The binder, an antibody Fv, covered a surface of a bacterial abortive phage infection protein formed by the end of a helix, the following loop and neighbouring strands. Acidic and basic side chains lay there alongside aromatic and aliphatic ones.

The target sequence, possibly a single domain of the protein, was: MNEEKMINEVLDKLKNGEISEYYVSKDKFLSFRSVLVKRPDFKHFRGIAQRGGDVIYRYLETPRS

The starting design was: VH: QVQLVQSGAEVKKPGSSVKVSCKASGGTLSKSIISWVRQAPGQGLEWMGWIVVRKGSTNYAQKFQGRVIITADESSNTAYMELNSLKSEDTAVYYCAKNVRLPLPGDPESYVNVMGIWGQGTMVTVSS VL: DIVLTQTPLSLPVSLGDQASISCRSSQSLLLPGLISNLHWYLQKPGQSPKLLIYKVSNRASGVPDRFSGSGSGTDFTLKISRVEAEDLGVYFCSQITVNPPITFGAGTKLELK

Modelled complex:
Amino acid sequence: MNEEKMINEVLDKLKNGEISEYYVSKDKFLSFRSVLVKRPDFKHFRGIAQRGGDVIYRYLETPRS
Amino acid sequence: QVQLVQSGAEVKKPGSSVKVSCKASGGTLSKSIISWVRQAPGQGLEWMGWIVVRKGSTNYAQKFQGRVIITADESSNTAYMELNSLKSEDTAVYYCAKNVRLPLPGDPESYVNVMGIWGQGTMVTVSS
Amino acid sequence: DIVLTQTPLSLPVSLGDQASISCRSSQSLLLPGLISNLHWYLQKPGQSPKLLIYKVSNRASGVPDRFSGSGSGTDFTLKISRVEAEDLGVYFCSQITVNPPITFGAGTKLELK
């Protein structure tokens, strides 16, 4: 499966509420973010930095300003 | 607030099918996830599957895969659950439930999704 | 599928008692940096289930503060500090790890002695 396709499926699941959060390890963060920023709805996703550089993503009903 | 109103009780023979409706009022289903959960008499709750209404995509519990069909009609604001090849052990109250977005303490900009609004239930009795 | 085992299955009480209900999962529900997707429902006699506690310890809207939830990993607890008549019914824990299926415990019936 294409990595970009997998990441977009996860982002769609967050958007649709199928999952409430998604954990991205530090070593996968840049590839995940590179797909996210291409999306028209990327400002609806909030990354919450964790200790050690991992990130948790959640979907915001109201987009980030 | 959104309310879910289900179709009335049904009595069915083994081998037949049933289709239960779940109509929303006070809000749209278009951005919702609708689950179907059943409860046999005197028993606990059993998740059957859900539909992501906007996408039309479904996920079914393995036990019901191949027998259950969950659909939604956005124009009528109604979700449906069809269960085929009925057996006596399918006698149960069938609930629809809508996910709600609930705030997380400590991060008020984030929400979690959980089944929070339930229909009144539909009794389906399967007997010869 | 993850099995949730509730104990006790029946909990007879007097009004004003403290009550404690256990939910144990067959696998850890621990998620890195996250609170488990472990929820509690109350089904009063003749009614649909109603959400009581979500994400282990968060009370749903309108739920009195005598209800509290705790736990992590495999062991989760719902406590009622002083049981009132309106609290009687069947309590279910539920979980979704990250993805379906959603599973429920068998229920704990809180009833008068």

Heavy- and light-chain residues carry the prefixes H: and L:, target residues have none, and numbering is sequential along each chain rather than by an antibody scheme. All structures, and all gains, losses and neutral effects, were computed rather than measured.

## Variant 1: H:R101Y

In CDR-H3, H:R101 formed a salt bridge with E61. Its replacement by tyrosine was predicted to impair binding, and the starting design remained the parent sequence. The tyrosine could not be placed reliably, but losing the positive charge opposite E61 was a plausible cause.

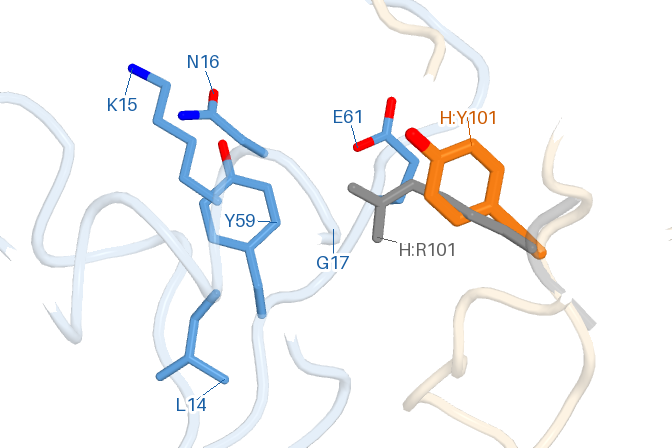
H:R101Y near L14, K15, Y59 and E61, with the old side chain gray, the new one orange and target residues blue. Throughout, dashed lines are the polar contacts of just the one model drawn; only those that persist from model to model count as bonds in the text.

## Variant 2: H:R54P/L:G33Y

H:R54 in CDR-H2 had no stable target contact, while L:G33 in CDR-L1 grazed Y23, Q50 and I56. Together the changes were predicted to improve binding, and both were carried forward.

L:Y33 lay against Y23, Q50, D54 and I56 and hydrogen-bonded to D54. H:P54 only brushed N16, although neighbouring H:K55 gained a salt bridge with E18. The tyrosine probably covered surface that glycine had left bare, but its contribution was not isolated.

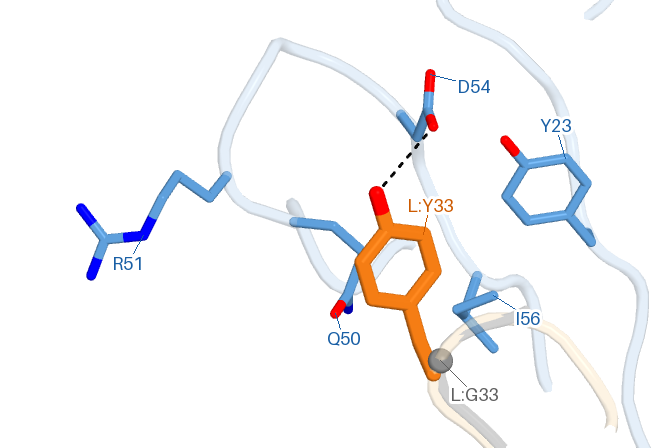
L:G33Y with Y23, Q50, R51, D54 and I56.

## Variant 3: H:K55M/L:N99F

This variant replaced H:K55, the salt-bridge partner of E18, and CDR-L3 residue L:N99, which scarcely reached K13 and I19. Binding was predicted to be impaired, so neither change was kept.

The methionine made only glancing contact with N16, as did the phenylalanine with E18. L:N37 gained a hydrogen bond to E21, while L:Y33 lost its bond to D54. Polar interactions seemed to have been surrendered for little hydrophobic burial.

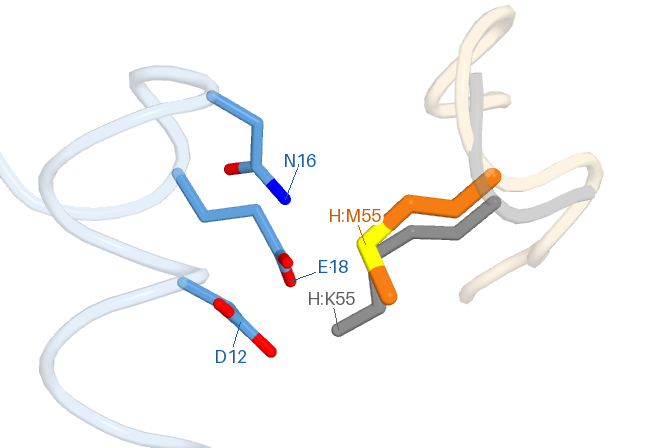
H:K55M with D12, N16 and E18.

## Variant 4: H:L104F

H:L104 in CDR-H3 rested against R58. Phenylalanine here was predicted to improve binding and entered the parent sequence.

The ring reached both E21 and R58, and its flat face may have suited the arginine better than branched leucine did. Elsewhere, H:E109 gained a salt bridge with R46, H:K55 met N16 and L:Y33 hydrogen-bonded to the R51 backbone, while H:V112 left S20.

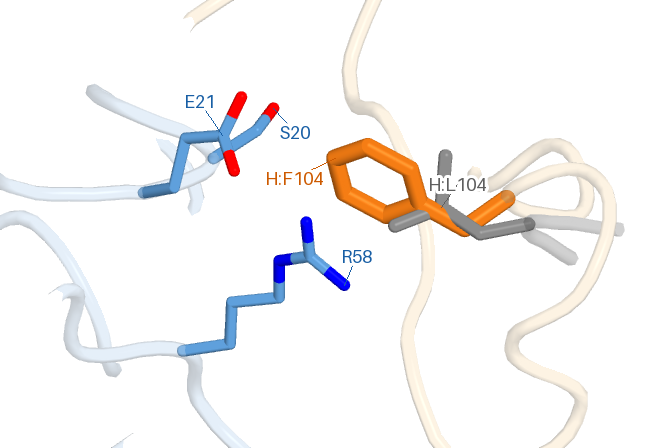
H:L104F with S20, E21 and R58.

## Variant 5: H:V52T/H:F104M

H:V52 in CDR-H2 contacted N16 and E18, and H:F104 contacted E21 and R58. The double change was predicted to leave binding about the same and was not adopted.

Threonine retained only E18, whereas methionine spanned S20, E21 and R58. H:K55 switched its salt bridge from E18 to D12. A long, flexible side chain could apparently stand in for the ring, although opposing effects of the changes might have cancelled.

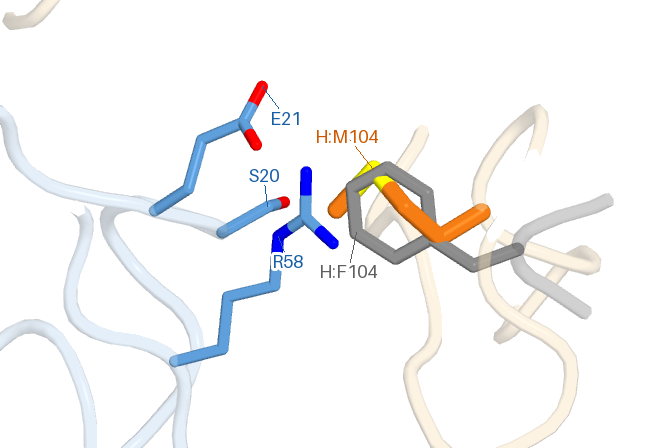
H:F104M with S20, E21 and R58.

## Variant 6: H:N113I

In CDR-H3, H:N113 sat against G17 and hydrogen-bonded through its backbone to S20. Isoleucine was predicted to impair binding and was discarded.

Both interactions survived, with added packing against S20, but L:Y33 lost contacts with R51 and D54, and L:L34 with E21. The branched side chain may have shifted the Fv, since the local contacts alone did not explain the result.

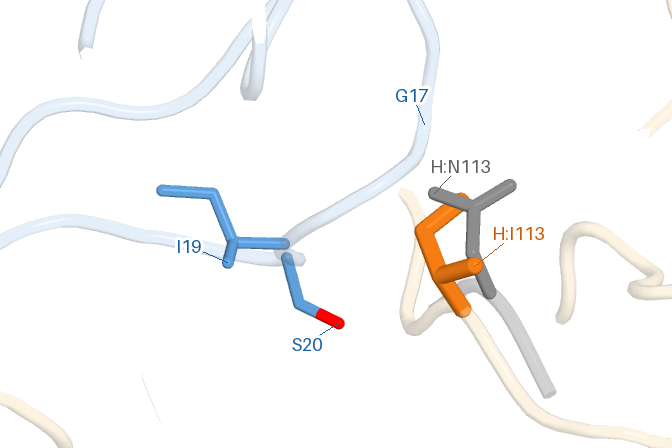
H:N113I with G17, I19 and S20.

## Variant 7: H:K55T

Threonine replaced H:K55, which lay against N16 and paired with E18. Predicted binding was essentially unchanged, and the lysine stayed.

H:T55 merely skimmed N16, and the hydrogen bonds from L:Y33 to R51 and from L:N99 to K13 disappeared. The E18 salt bridge thus appeared dispensable, making its loss an insufficient explanation for variant 3.

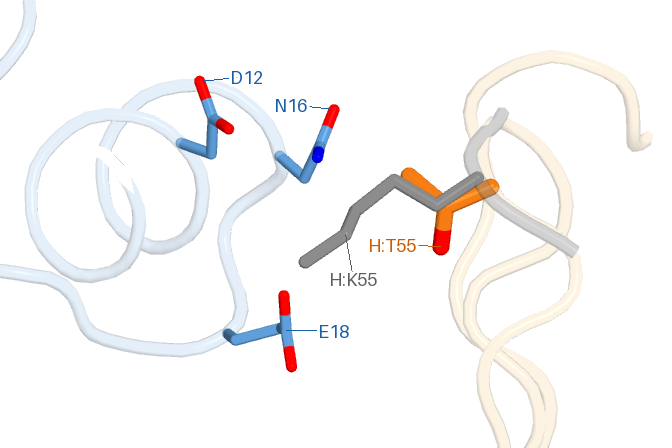
H:K55T with D12, N16 and E18.

## Variant 8: L:N99V

In the parent sequence, L:N99 hydrogen-bonded to K13. Valine had no appreciable predicted effect on binding and was not retained. Its side chain could not form that bond and only grazed K13, suggesting that the bond offered little over hydration by water.

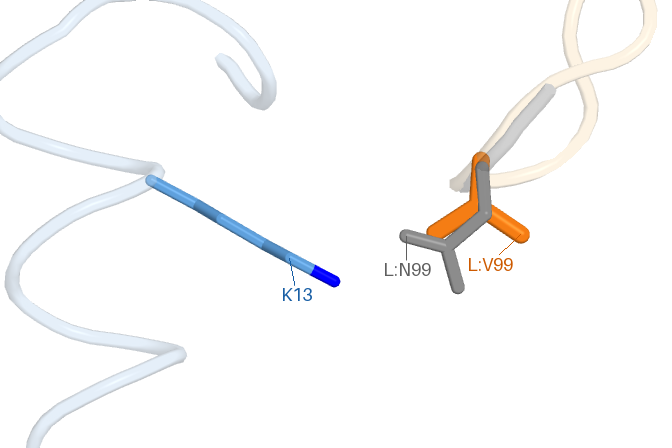
L:N99V with K13.

## Variant 9: H:F104W/L:P32L

Larger residues replaced H:F104, which covered E21 and R58, and L:P32, which rested on Y23 from CDR-L1. The pair was predicted to impair binding, leaving the parent sequence in place.

Tryptophan contacted S20, E21 and R58, but leucine hardly reached Y23. The hydrogen bonds from H:S110 to R46 and from H:N113 to S20 were lost, as was the H:K55 salt bridge. Either crowding by the indole or loss of proline's rigidity could have been responsible.

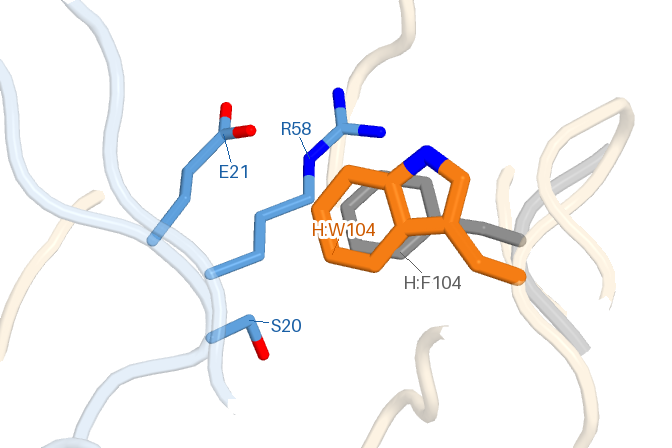
H:F104W with S20, E21 and R58.

## Variant 10: H:P54W/L:Y33L

H:P54 lightly touched N16, whereas L:Y33 covered Y23, Q50, D54 and I56 and bonded to the R51 backbone. Changing both was predicted to impair binding severely, and the variant was dropped.

L:L33 contacted E21 instead of the tyrosine's patch. H:W54 settled against N16, which H:V52 and H:K55 no longer contacted, and H:I33 left G17. Both the vacated patch and displacement by tryptophan probably could account for the loss, and their effects were not separated.

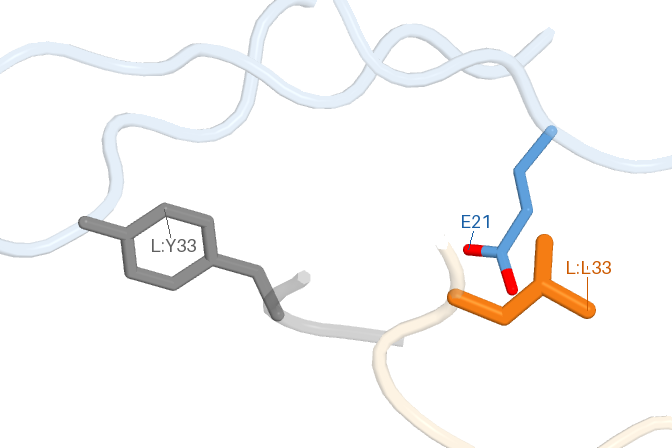
L:Y33L with E21, the old binder laid onto the new pose.

## Variant 11: H:S110Y

H:S110 in CDR-H3 hydrogen-bonded to R46 and lay against R58. With tyrosine in its place, binding was predicted to be impaired, so serine was kept.

The ring contacted S20, E21 and R58, and its hydroxyl bonded to E21, but the R46 bond was lost and H:F104 no longer met E21. The larger residue seemed to compete for surface that its neighbour already occupied.

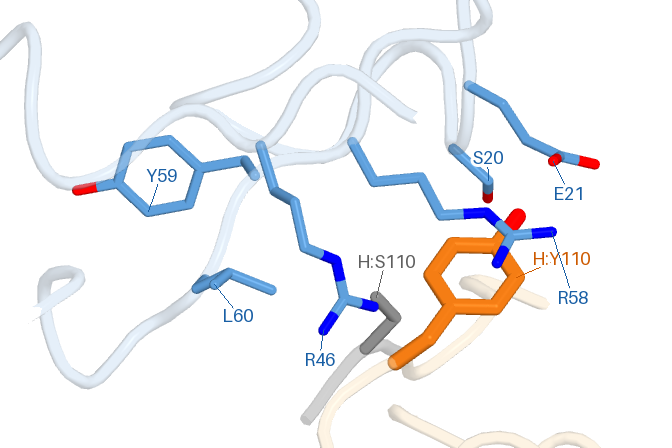
H:S110Y with S20, E21, R46 and R58.

## Variant 12: L:K55I

In CDR-L2, L:K55 formed a salt bridge with E21. The change to isoleucine was predicted to be roughly neutral and was not carried forward.

Isoleucine made no persistent target contact, and H:N113 and L:P32 lost interactions with S20 and Y23, respectively. However, the backbone of L:I35 now hydrogen-bonded to E21 and H:V112 returned to S20, which may have compensated.

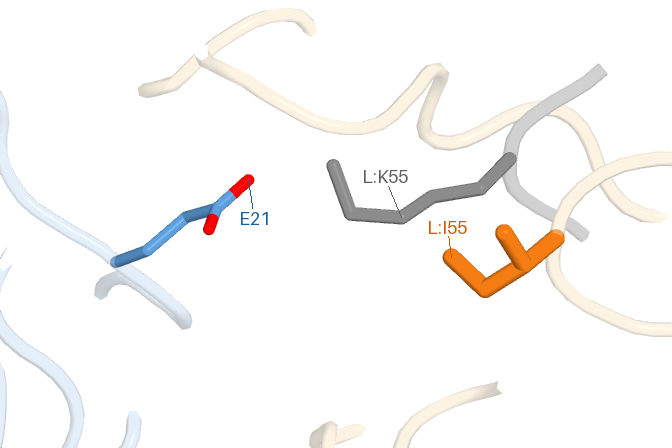
L:K55I with E21.

## Variant 13: L:L34S

L:L34 in CDR-L1 lay against E21 and I56. Shortening it to serine was predicted to improve binding, and this variant became the parent sequence.

Serine exchanged that packing for a hydrogen bond to E21, while the bonds from L:Y33 to R51 and from L:N99 to K13 lapsed. A small hydroxyl-bearing residue probably suited the carboxylate better than a hydrocarbon, which would shield it from water without supplying a partner.

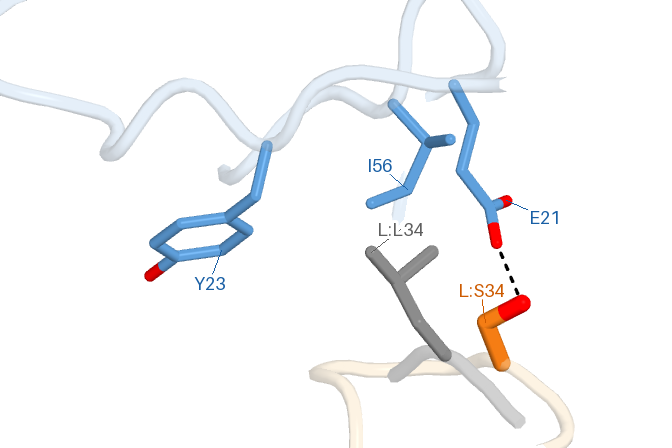
L:L34S with E21, Y23 and I56.

## Variant 14: L:V98L

L:V98 in CDR-L3 made marginal contact with E18 and I19. Leucine left predicted binding much as it was, and valine remained. The longer side chain was equally peripheral to the same residues, so its extra carbon presumably buried little.

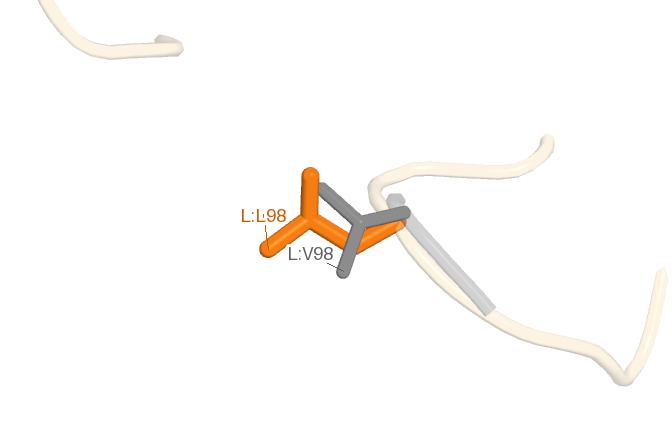
L:V98L, with no target residue close enough to be drawn.

## Variant 15: H:V52N/H:N113T

H:V52 rested on N16 and E18, while H:N113 contacted G17 and bonded through its backbone to S20. A large impairment of binding was predicted, and neither change was kept.

H:N52 traded its packing for a hydrogen bond to E18. H:T113 preserved the earlier contacts and added a bond to the G17 backbone. Meanwhile, H:K55 lost its salt bridge, and L:Y33 lost its Q50 contact and D54 bond. The new polar contacts may have distorted the wider fit, though this variant alone could not show which change mattered.

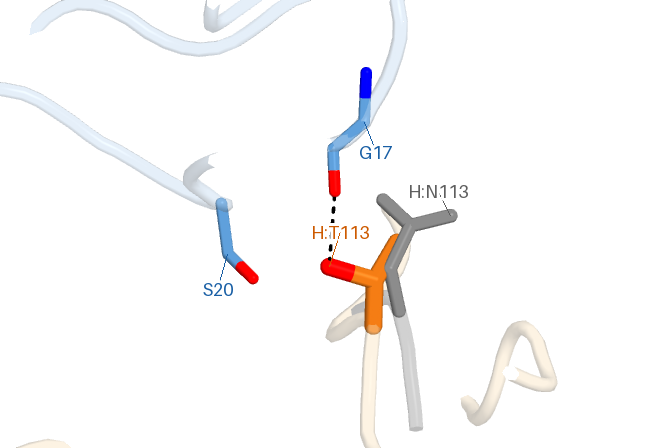
H:N113T with G17 and S20.

## Variant 16: H:V52N

Here only H:V52, lying against N16 and E18, was replaced. The single change was predicted to impair binding greatly, and valine was retained.

Asparagine again hydrogen-bonded to E18 at the expense of packing, so this change could have sufficed for the loss in variant 15. Since threonine had been tolerated alongside H:F104M, the position seemed to need a compact, β-branched shape more than strict hydrophobicity.

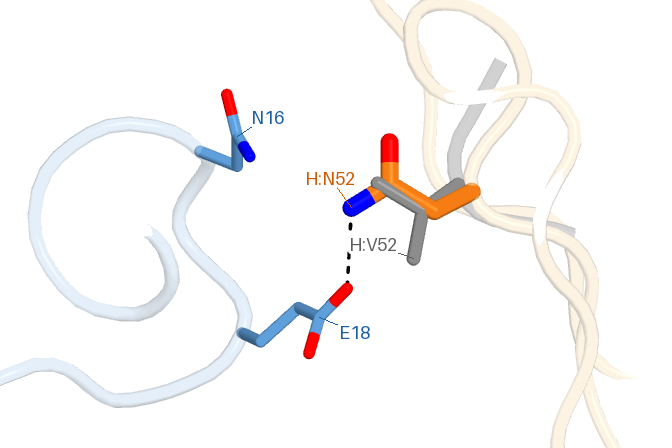
H:V52N with N16 and E18.

## Variant 17: H:Y111G/L:I35R

H:Y111 in CDR-H3 leaned on Y59, and L:I35 in CDR-L1 had no lasting target contact. The combination was predicted to improve binding, and both changes were adopted.

Glycine only brushed S20 and Y59, and arginine found no stable target partner. However, H:R101 gained contact with Y59 and a hydrogen bond to the L14 backbone, and H:N113 added a bond to S20. Removing the ring may have let CDR-H3 settle closer, although a longer-range electrostatic contribution from L:R35 could not be excluded.

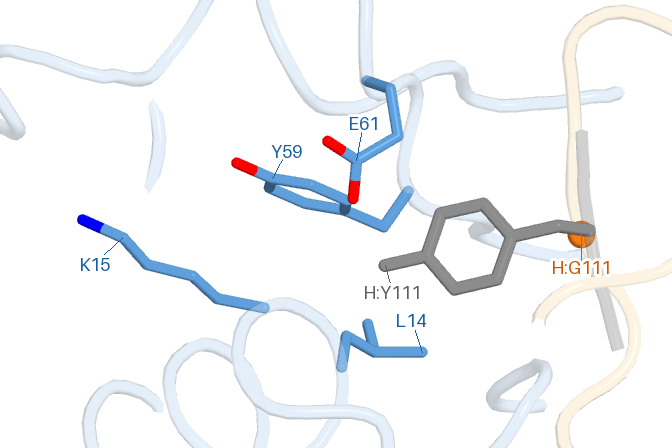
H:Y111G with L14, K15, Y59 and E61.

## The final design and the preferences of the target

The best design combined H:R54P/H:L104F/H:Y111G with L:G33Y/L:L34S/L:I35R. It was predicted to bind far better than the starting design, and its interface was modelled with confidence.

Its sequence was: VH: QVQLVQSGAEVKKPGSSVKVSCKASGGTLSKSIISWVRQAPGQGLEWMGWIVVPKGSTNYAQKFQGRVIITADESSNTAYMELNSLKSEDTAVYYCAKNVRLPFPGDPESGVNVMGIWGQGTMVTVSS VL: DIVLTQTPLSLPVSLGDQASISCRSSQSLLLPYSRSNLHWYLQKPGQSPKLLIYKVSNRASGVPDRFSGSGSGTDFTLKISRVEAEDLGVYFCSQITVNPPITFGAGTKLELK

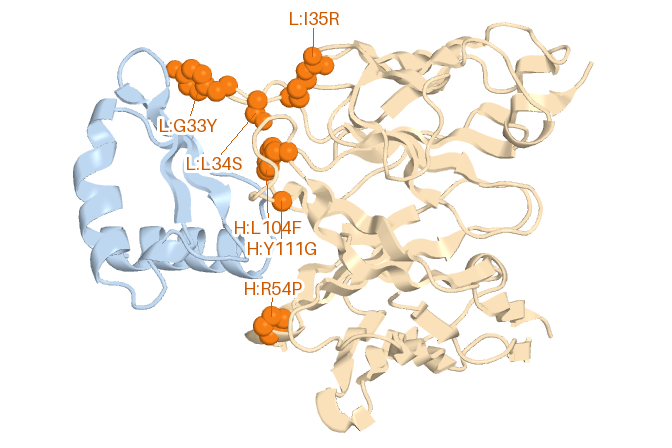
The whole final complex, with the target pale blue, the binder pale orange and side chains that differ from the start as orange spheres.

The predictions favored a CDR-H3 that complemented the target's charges, with H:R101 opposite E61, H:D107 opposite R46 and R58, and H:E109 opposite R46, although the acidic positions were never varied. They also favored phenylalanine, or possibly methionine, at H:104 against R58, a small hydrogen-bonding residue at H:110 and asparagine at H:113. Around G17 and E18, H:I33 and H:W50 supplied packing beside a compact, branched residue at H:52. In CDR-L1, the preferred arrangement placed L:P32 on Y23, a tyrosine at L:33 across Y23, Q50, D54 and I56, and a small hydrogen-bond donor at L:34 beside E21. Support for L:P32, L:Y33, L:R35, H:P54 and H:G111 came only from paired changes.

H:K55, L:K55, L:V98 and L:N99 each tolerated a single replacement. The predictions disfavored asparagine at H:52 most clearly, along with tyrosine at H:101 or H:110, isoleucine at H:113 and the pairs that introduced tryptophan at H:54 or H:104. Added bulk or a new hydrogen bond was best avoided where it displaced the close packing already present.